User: A tyrosine sits on a strand of my target, tyrosyl-tRNA synthetase from Bacillales, among hydrophobic side chains and near a lysine-bearing loop. How does an antibody Fv meet that surface?

The target sequence is: MPQVTLSNDTTNIVEVLIETGISPSKRQAREDVNNGAIYINGERQQDVNYALAPEDKIDGEFTIIRRGKKKYFMVNYQ

The starting Fv is: VH: QVQLQQPGAELVKPGASVKLSCKASGYNFMFSIMHWVKQRPGHGLEWIGEIFPVISTINYNEKIQKKATLTADKSSSTAFMQLSSLTSEDSAVYYCARDEFDGDLDVWGAGTTVTVSS VL: DILLTQSPAILSVSPGERVSFSCRASQSVDSDLHWYQQRTNGSPRLLIKYASTLASGIPSRFSGSGSGTDFTLSINSVESEDIANYYCQQGYSDTITFGSGTKLEIK

Structure prediction before any mutation:
């Protein structure tokens, strides 16, 4: 599973997708969220204004983001 | 060494349920996808479903009658498949197989032969 | 679901011959097509991943090619240990599917 790094200061889902490189552009990131292609720890997220919360960290350490049907990413925080 | 351990055989009565186990070793069980595959005697391979243990994401093959319930236990590194309402059509070898997010199945268990007695 | 059609159902060749297995998908699976060997009474064994990449520990006499809908597995010099069923599998969609298989027999 690909591992990517995210600043703890970045919480907006669209900015998360860009900073991690999961989405190639802001336009694509917004489309992916709106179309229901983004899952945070297995749960669909369709709100482009969603901000990652501490509860989105598994064991306080990482988040699993899925883009589309089979592309999983482990998000580590710095 | 990566291994998937399955019991060799299960004998069950029609109408009953059975819970098949697949114990993983040699890798991090929680961060890989586990698949289940059915093979009836003299037949090919039929995908049943998959589970991603760390987030409890489960996908089933929607084209077949739902008989299976997939679960995973973190503390024992074991995946389970429960088969319910068994008939002779459920007599088969059931494999577990690992997917490291490439969509291929790189490690397979030896399979459990389920025999539904008449 | 994506159908994988394997043909022929049975291949019968002499030792040392080259053999090719065909797998055709009902729609494009890009290169997400994988090949397995299953010997009698054995588990499936991954041979080729992503159409053409040899899996770990697999002899170099095995090779794969193709993309989209038309894929080929080849053995450049068949050995007696290659007697088995061969299956293709797509990992492109959420619903994994397998081909019906091709049985390799040695004359």
């Amino acid at each position: 599973m690909p591992q990517v790094t995210l600043s703890n200061d970045t919480t907006n889902i669209v900015e998360v997708l860009i900073e991690t490189g999961i989405s190639p552009s802001k336009r694509q990131a917004r489309e992916d969220v709106n179309n229901g292609a983004i899952y945070i720890n297995g749960e669909r997220q369709q709100d482009v204004n969603y901000a990652l919360a501490p509860e989105d960290k598994i064991d306080g350490e990482f988040t699993i983001i899925r883009r589309g049907k089979k592309k999983y990413f482990m998000v580590n925080y710095q | 060494q990566v291994q998937l351990q399955q019991p060799g055989a299960e004998l069950v009565k029609p109408g009953a349920s059975v819970k098949l186990s697949c114990k993983a070793s040699g890798y991090n069980f929680m961060f890989s996808i586990m698949h289940w595959v059915k093979q009836r005697p003299g037949h090919g391979l039929e995908w049943i479903g998959e589970i991603f243990p760390v987030i409890s994401t489960i996908n089933y093959n929607e084209k077949i009658q739902k008989k299976a319930t997939l679960t995973a236990d973190k503390s024992s590194s074991t995946a389970f498949m429960q088969l319910s309402s068994l008939t002779s059509e459920d007599s088969a070898v059931y494999y577990c197989a690992r997917d490291e997010f490439d969509g291929d199945l790189d490690v397979w268990g030896a399979g459990t032969t389920v025999t539904v007695s008449s | 679901d994506i159908l994988l059609t394997q043909s022929p159902a049975i291949l019968s060749v002499s030792p040392g011959e080259r053999v090719s297995f065909s797998c055709r998908a009902s729609q494009s699976v890009d290169s997400d097509l994988h090949w397995y060997q299953q010997r009698t009474n054995g588990s499936p064994r991954l041979l080729i991943k992503y159409a053409s990449t040899l899996a770990s520990g697999i002899p170099s006499r095995f090779s794969g090619s193709g993309s989209g809908t038309d894929f080929t597995l080849s053995i450049n010099s068949v050995e007696s240990e290659d007697i088995a069923n061969y299956y293709c599998q797509q990992g492109y969609s959420d619903t994994i599917t397998f081909g019906s298989g091709t049985k390799l027999e040695i004359k």

Reply: Numbering each chain sequentially, that tyrosine is target Tyr72. The heavy chain covers it and target Met1, Phe62, Ile64 and Met74, while the light chain meets target Lys69 and Lys70. All structures and changes in binding here are computed, not measured.

User: Heavy Phe31 in CDR-H1 rests on target Phe62 and Met74, and heavy Phe52 in CDR-H2 on Met1 and Tyr72. What about Phe31 to Val with Phe52 to Tyr?

Reply: The modelled interface deteriorates sharply, so the starting design stays. No reliable binding pose emerges, which leaves the cause unclear.

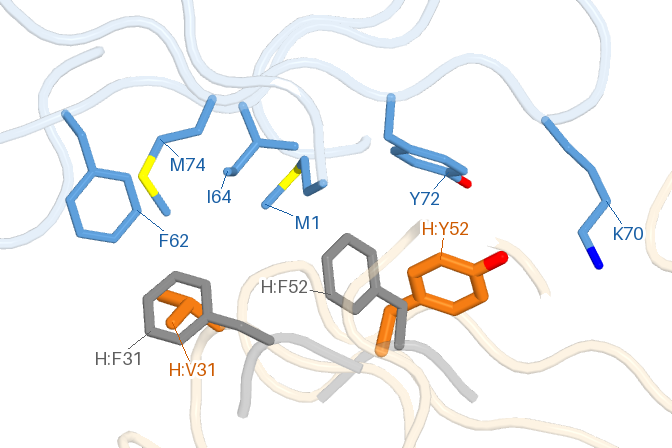
Heavy Phe31 to Val and Phe52 to Tyr near target Phe62, Tyr72 and Met74, with old side chains gray, new ones orange and target residues blue. These views use one predicted model apiece and draw its polar contacts as dashes; the text goes by what most predictions agree on, which may be fewer bonds.

User: Heavy Thr57 in CDR-H2 grazes target Gly42, Arg66 and Tyr72. What does Thr57 to Ile do?

Reply: It is predicted to be harmless, without real gain, and is not kept. Isoleucine settles against Gly42, but light Asp94 loses target Lys69, perhaps an even trade.

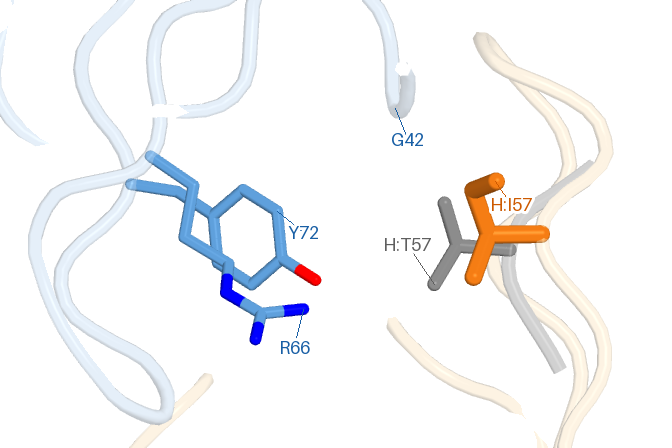
Heavy Thr57 to Ile beside target Gly42, Arg66 and Tyr72.

User: In CDR-L3, light Asp94 lies against target Lys69, and light Ile96 has no stable partner. Suppose both become Leu?

Reply: The modelled interface is about as good as before, and neither substitution carries forward. The leucines only brush Lys69 and Lys70, respectively, suggesting the acid at 94 is dispensable.

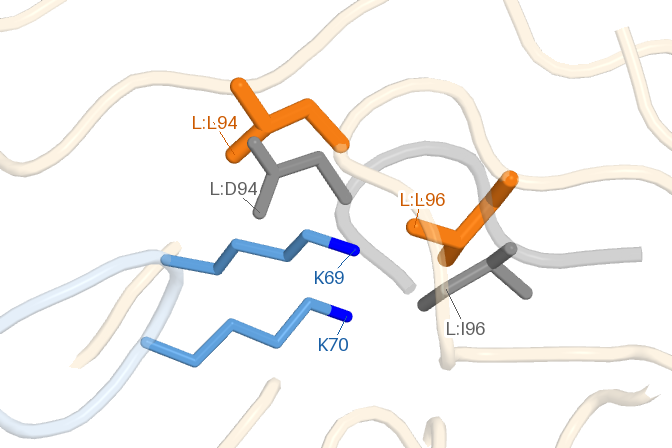
Light Asp94 to Leu and Ile96 to Leu near target Lys69 and Lys70.

User: Heavy Gly103 in CDR-H3 makes no lasting contact, and light Gly91 has a backbone hydrogen bond to target Lys70. How about Gly103 to Trp with Gly91 to Ile?

Reply: The pair is predicted to stabilize the complex, giving the best design so far. Trp103 lies against Lys70, Ile91 keeps the hydrogen bond, and heavy Phe52 gains target Ile64. An indole suits lysine's hydrocarbon stem, though either substitution could be responsible.

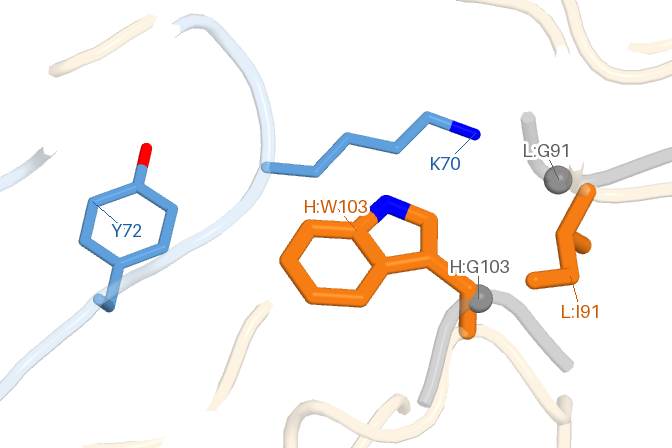
Heavy Gly103 to Trp and light Gly91 to Ile by target Lys70 and Tyr72.

User: Building on that, what about heavy Ile55 to Gly with light Tyr92 to Arg? Ile55 contacts target Asn41 and Ile64, while Tyr92 skims Lys70.

Reply: This variant is predicted to be very harmful and is dropped. Gly55 hardly reaches Asn41 and Gly42, and Arg92 finds no partner. Uncovering Ile64 or adding positive charge near lysines may outweigh a new salt bridge from heavy Glu62 to target Lys69.

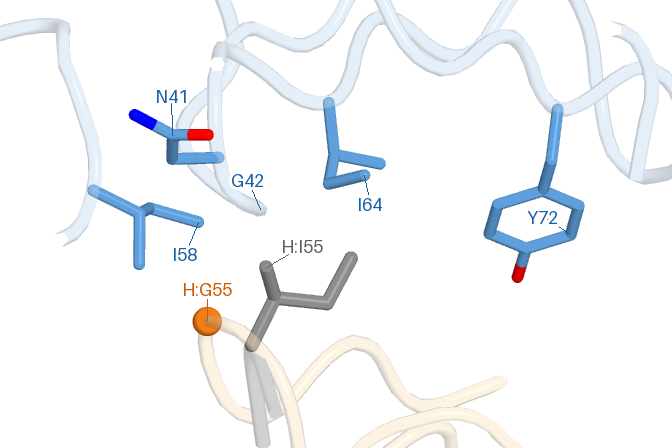
Heavy Ile55 to Gly near target Asn41, Gly42 and Ile64.

User: What if heavy Phe31, on target Phe62 and Met74, and heavy Phe52, on Met1, Ile64 and Tyr72, both become Tyr?

Reply: That is predicted to destabilize the complex, so both phenylalanines stay. Tyr31 loses Met74 and Tyr52 loses Ile64. Hydroxyl groups may fit poorly on this greasy patch.

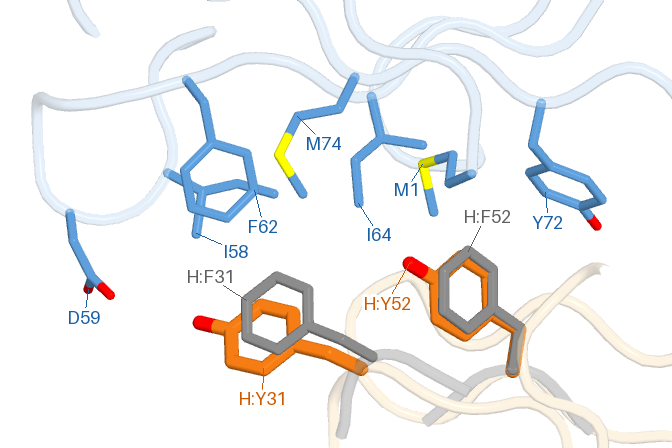
Heavy Phe31 to Tyr and Phe52 to Tyr near target Phe62, Ile64, Tyr72 and Met74.

User: Heavy Ile33 in CDR-H1 leans on target Tyr72. What happens with Ile33 to Thr?

Reply: The modelled interface deteriorates badly, and isoleucine stays. The smaller, polar threonine lets go of Tyr72, heavy Phe52 loses Ile64, and light Ser93 loses a backbone hydrogen bond to Lys70. Ile33 probably supports the surrounding packing.

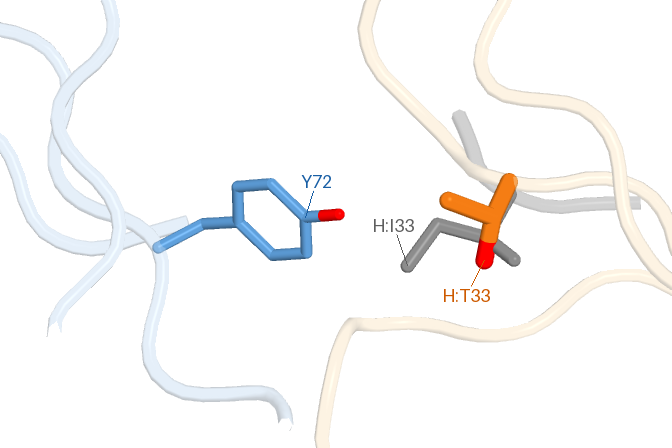
Heavy Ile33 to Thr beside target Tyr72.

User: Heavy Asp102 in CDR-H3 has no consistent target contact. What about Asp102 to Thr?

Reply: It is predicted to be helpful and joins the best design so far. The contacts don't explain why: threonine also lacks a steady partner, and light Ile91 and Ser93 lose their backbone hydrogen bonds to target Lys70.

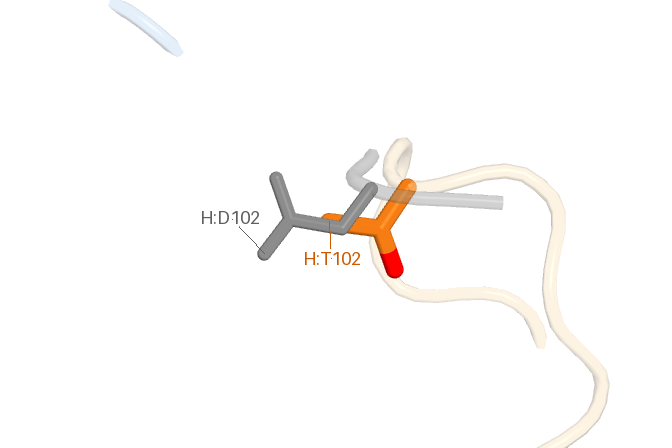
Heavy Asp102 to Thr, with no target residue close enough to draw.

User: Heavy Ile33 now only grazes target Tyr72. Heavy Trp103 presses on Lys70 and Tyr72 and hydrogen-bonds to the Lys70 backbone. And Ile33 to Pro with Trp103 to Thr?

Reply: Together they are predicted to destabilize the complex severely, and are discarded. The pose shifts, Pro33 is out of contact, and Thr103 scarcely meets Lys70. Both positions stop covering Tyr72, a plausible cause.

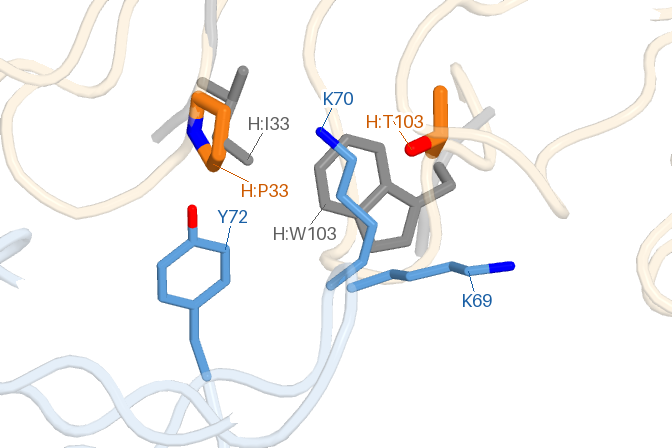
Heavy Ile33 to Pro and Trp103 to Thr near target Lys69, Lys70 and Tyr72.

User: Heavy Phe101 in CDR-H3 sits on target Met1 and Tyr72, and light Asp94 on Lys69. Suppose both become Ile?

Reply: The modelled interface improves, making this the best design so far. Both isoleucines keep those partners, heavy Val54 gains target Phe62, and light Ser93 regains its hydrogen bond. Position 101 apparently needs no ring, though neither substitution can be credited alone.

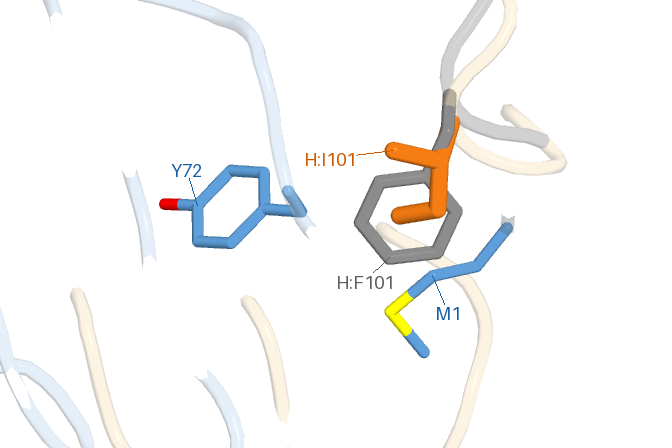
Heavy Phe101 to Ile against target Met1 and Tyr72.

User: Heavy Phe31 touches target Met1, Phe62 and Met74, and light Ile96 brushes Lys70. How does Phe31 to Lys with Ile96 to Asp fare?

Reply: The combination is predicted to be harmful and is set aside. Asp96 forms a salt bridge with Lys70, while Lys31 keeps Phe62 and Met74 but loses Met1. Placing a charge on hydrophobic surface may cost more than the bridge returns.

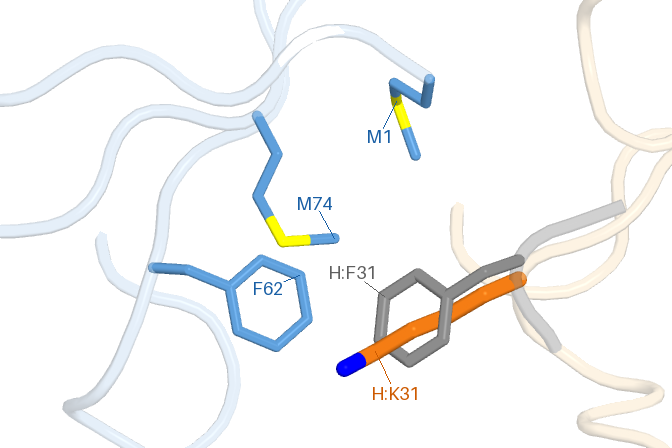
Heavy Phe31 to Lys near target Met1, Phe62 and Met74.

User: Take heavy Phe31 to Pro, with those same neighbors, plus heavy Ile101 to Met, where isoleucine contacts target Met1 and Tyr72. What then?

Reply: This variant is predicted to stabilize the complex and becomes the best design so far. Pro31 retains the phenylalanine's partners, and Met101 additionally reaches target Pro2 and Met74. Compact proline and flexible methionine may fit the patch more closely together.

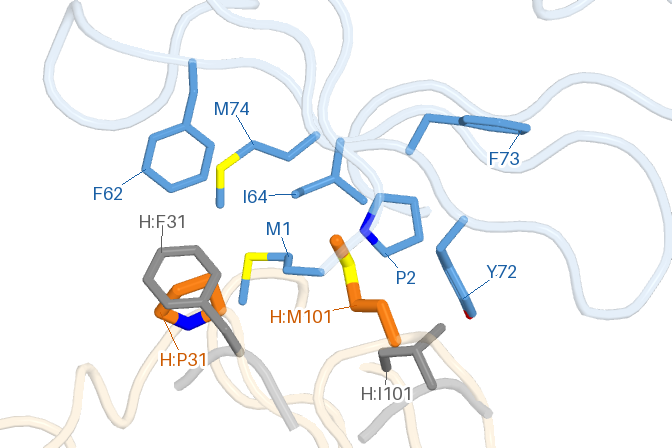
Heavy Phe31 to Pro and Ile101 to Met among target Met1, Pro2, Phe62, Tyr72 and Met74.

User: Heavy Val54 in CDR-H2 nestles against target Ile58 and Phe62, and light Tyr92 skims Lys70. What if both become Pro?

Reply: The modelled interface deteriorates drastically, so neither is kept. There is no trustworthy pose to inspect, but proline's constrained backbone could distort either loop.

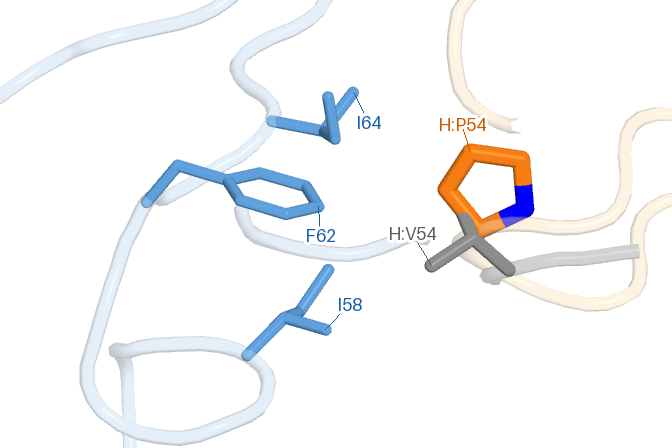
Heavy Val54 to Pro near target Ile58, Phe62 and Ile64.

User: And light Tyr92 to Ala alone, given that faint contact with target Lys70?

Reply: It is predicted to be harmless but no better, so tyrosine stays. Alanine grazes Lys70 too, implying the ring contributes little.

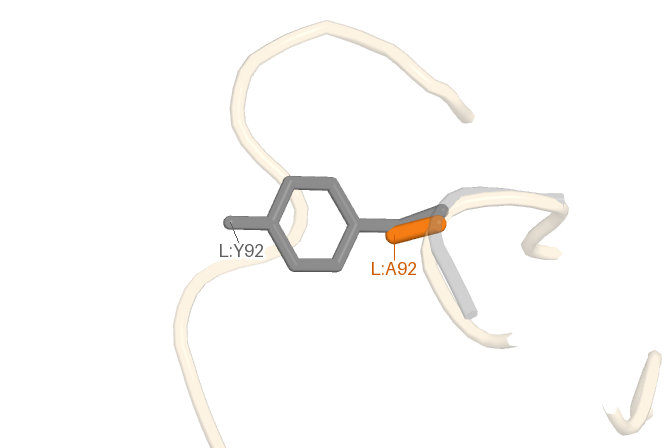
Light Tyr92 to Ala, with no target residue near enough to show.

User: Light Ile94 rests on target Lys69. What does Ile94 to Val do?

Reply: Predicted binding is essentially unchanged, and isoleucine remains. Valine touches both Lys69 and Lys70, so a shorter branched side chain seems sufficient.

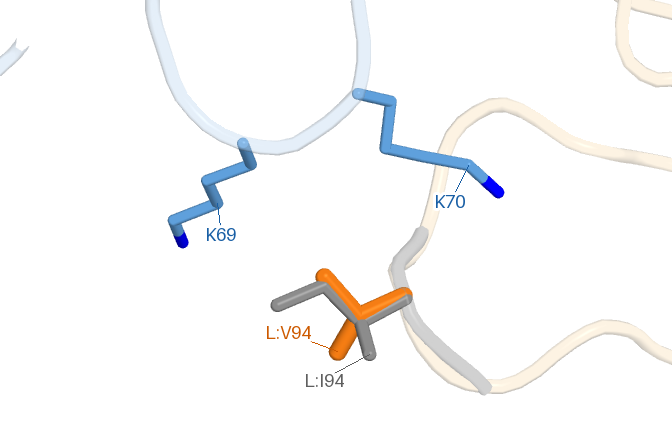
Light Ile94 to Val beside target Lys69 and Lys70.

User: Heavy Phe52 covers target Ile64 and Tyr72, and heavy Met101 spans Met1, Pro2, Tyr72 and Met74. How about Phe52 to Ser with Met101 to Gly?

Reply: These substitutions are predicted to destabilize the complex greatly and are rejected. No dependable pose appears, probably because so much hydrophobic bulk around Tyr72 is gone.

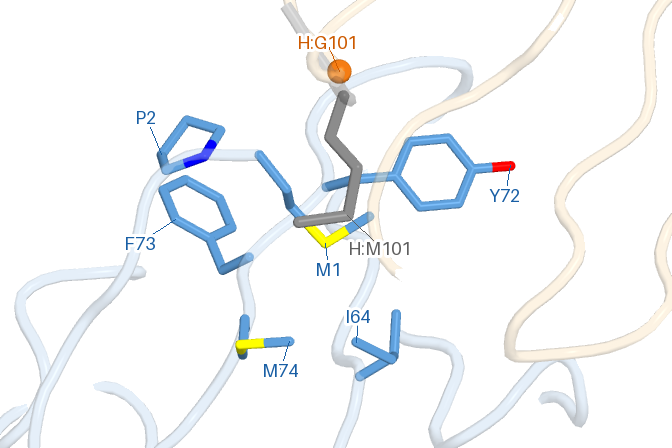
Heavy Met101 to Gly near target Met1, Pro2, Tyr72 and Met74.

User: Which design comes out best overall?

Reply: The one with heavy Pro31, Met101, Thr102 and Trp103 and light Ile91 and Ile94. Its interface is confidently modelled, and it is predicted to bind far better than the start.

Its sequence is: VH: QVQLQQPGAELVKPGASVKLSCKASGYNFMPSIMHWVKQRPGHGLEWIGEIFPVISTINYNEKIQKKATLTADKSSSTAFMQLSSLTSEDSAVYYCARDEMTWDLDVWGAGTTVTVSS VL: DILLTQSPAILSVSPGERVSFSCRASQSVDSDLHWYQQRTNGSPRLLIKYASTLASGIPSRFSGSGSGTDFTLSINSVESEDIANYYCQQIYSITITFGSGTKLEIK

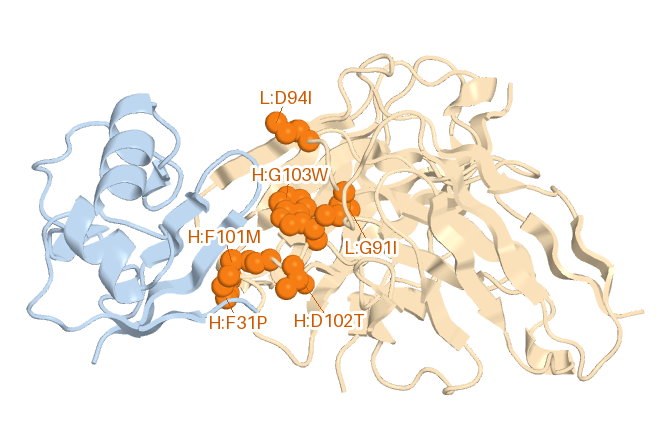
The final complex, target pale blue and binder pale orange, with side chains that differ from the start as orange spheres.

User: So what does this target want from a binder?

Reply: The predictions favor nonpolar cover around target Tyr72: heavy Ile33, Phe52 and Ile55, a flexible Met101, and a large Trp103 that also hydrogen-bonds to the Lys70 backbone. Heavy Pro31 and Val54 extend that cover over target Phe62, and heavy 102 does better as threonine than aspartate. At the lysine loop, light Ile91 and Ser93 supply backbone hydrogen bonds, while light 92 and 94 tolerate smaller side chains.

The predictions argue against threonine at heavy 33 and, with less certainty because those substitutions come in pairs, against charge at heavy 31, hydroxyls at heavy 31 and 52, stripping bulk from heavy 52, 55, 101 or 103, and prolines at heavy 54 and light 92.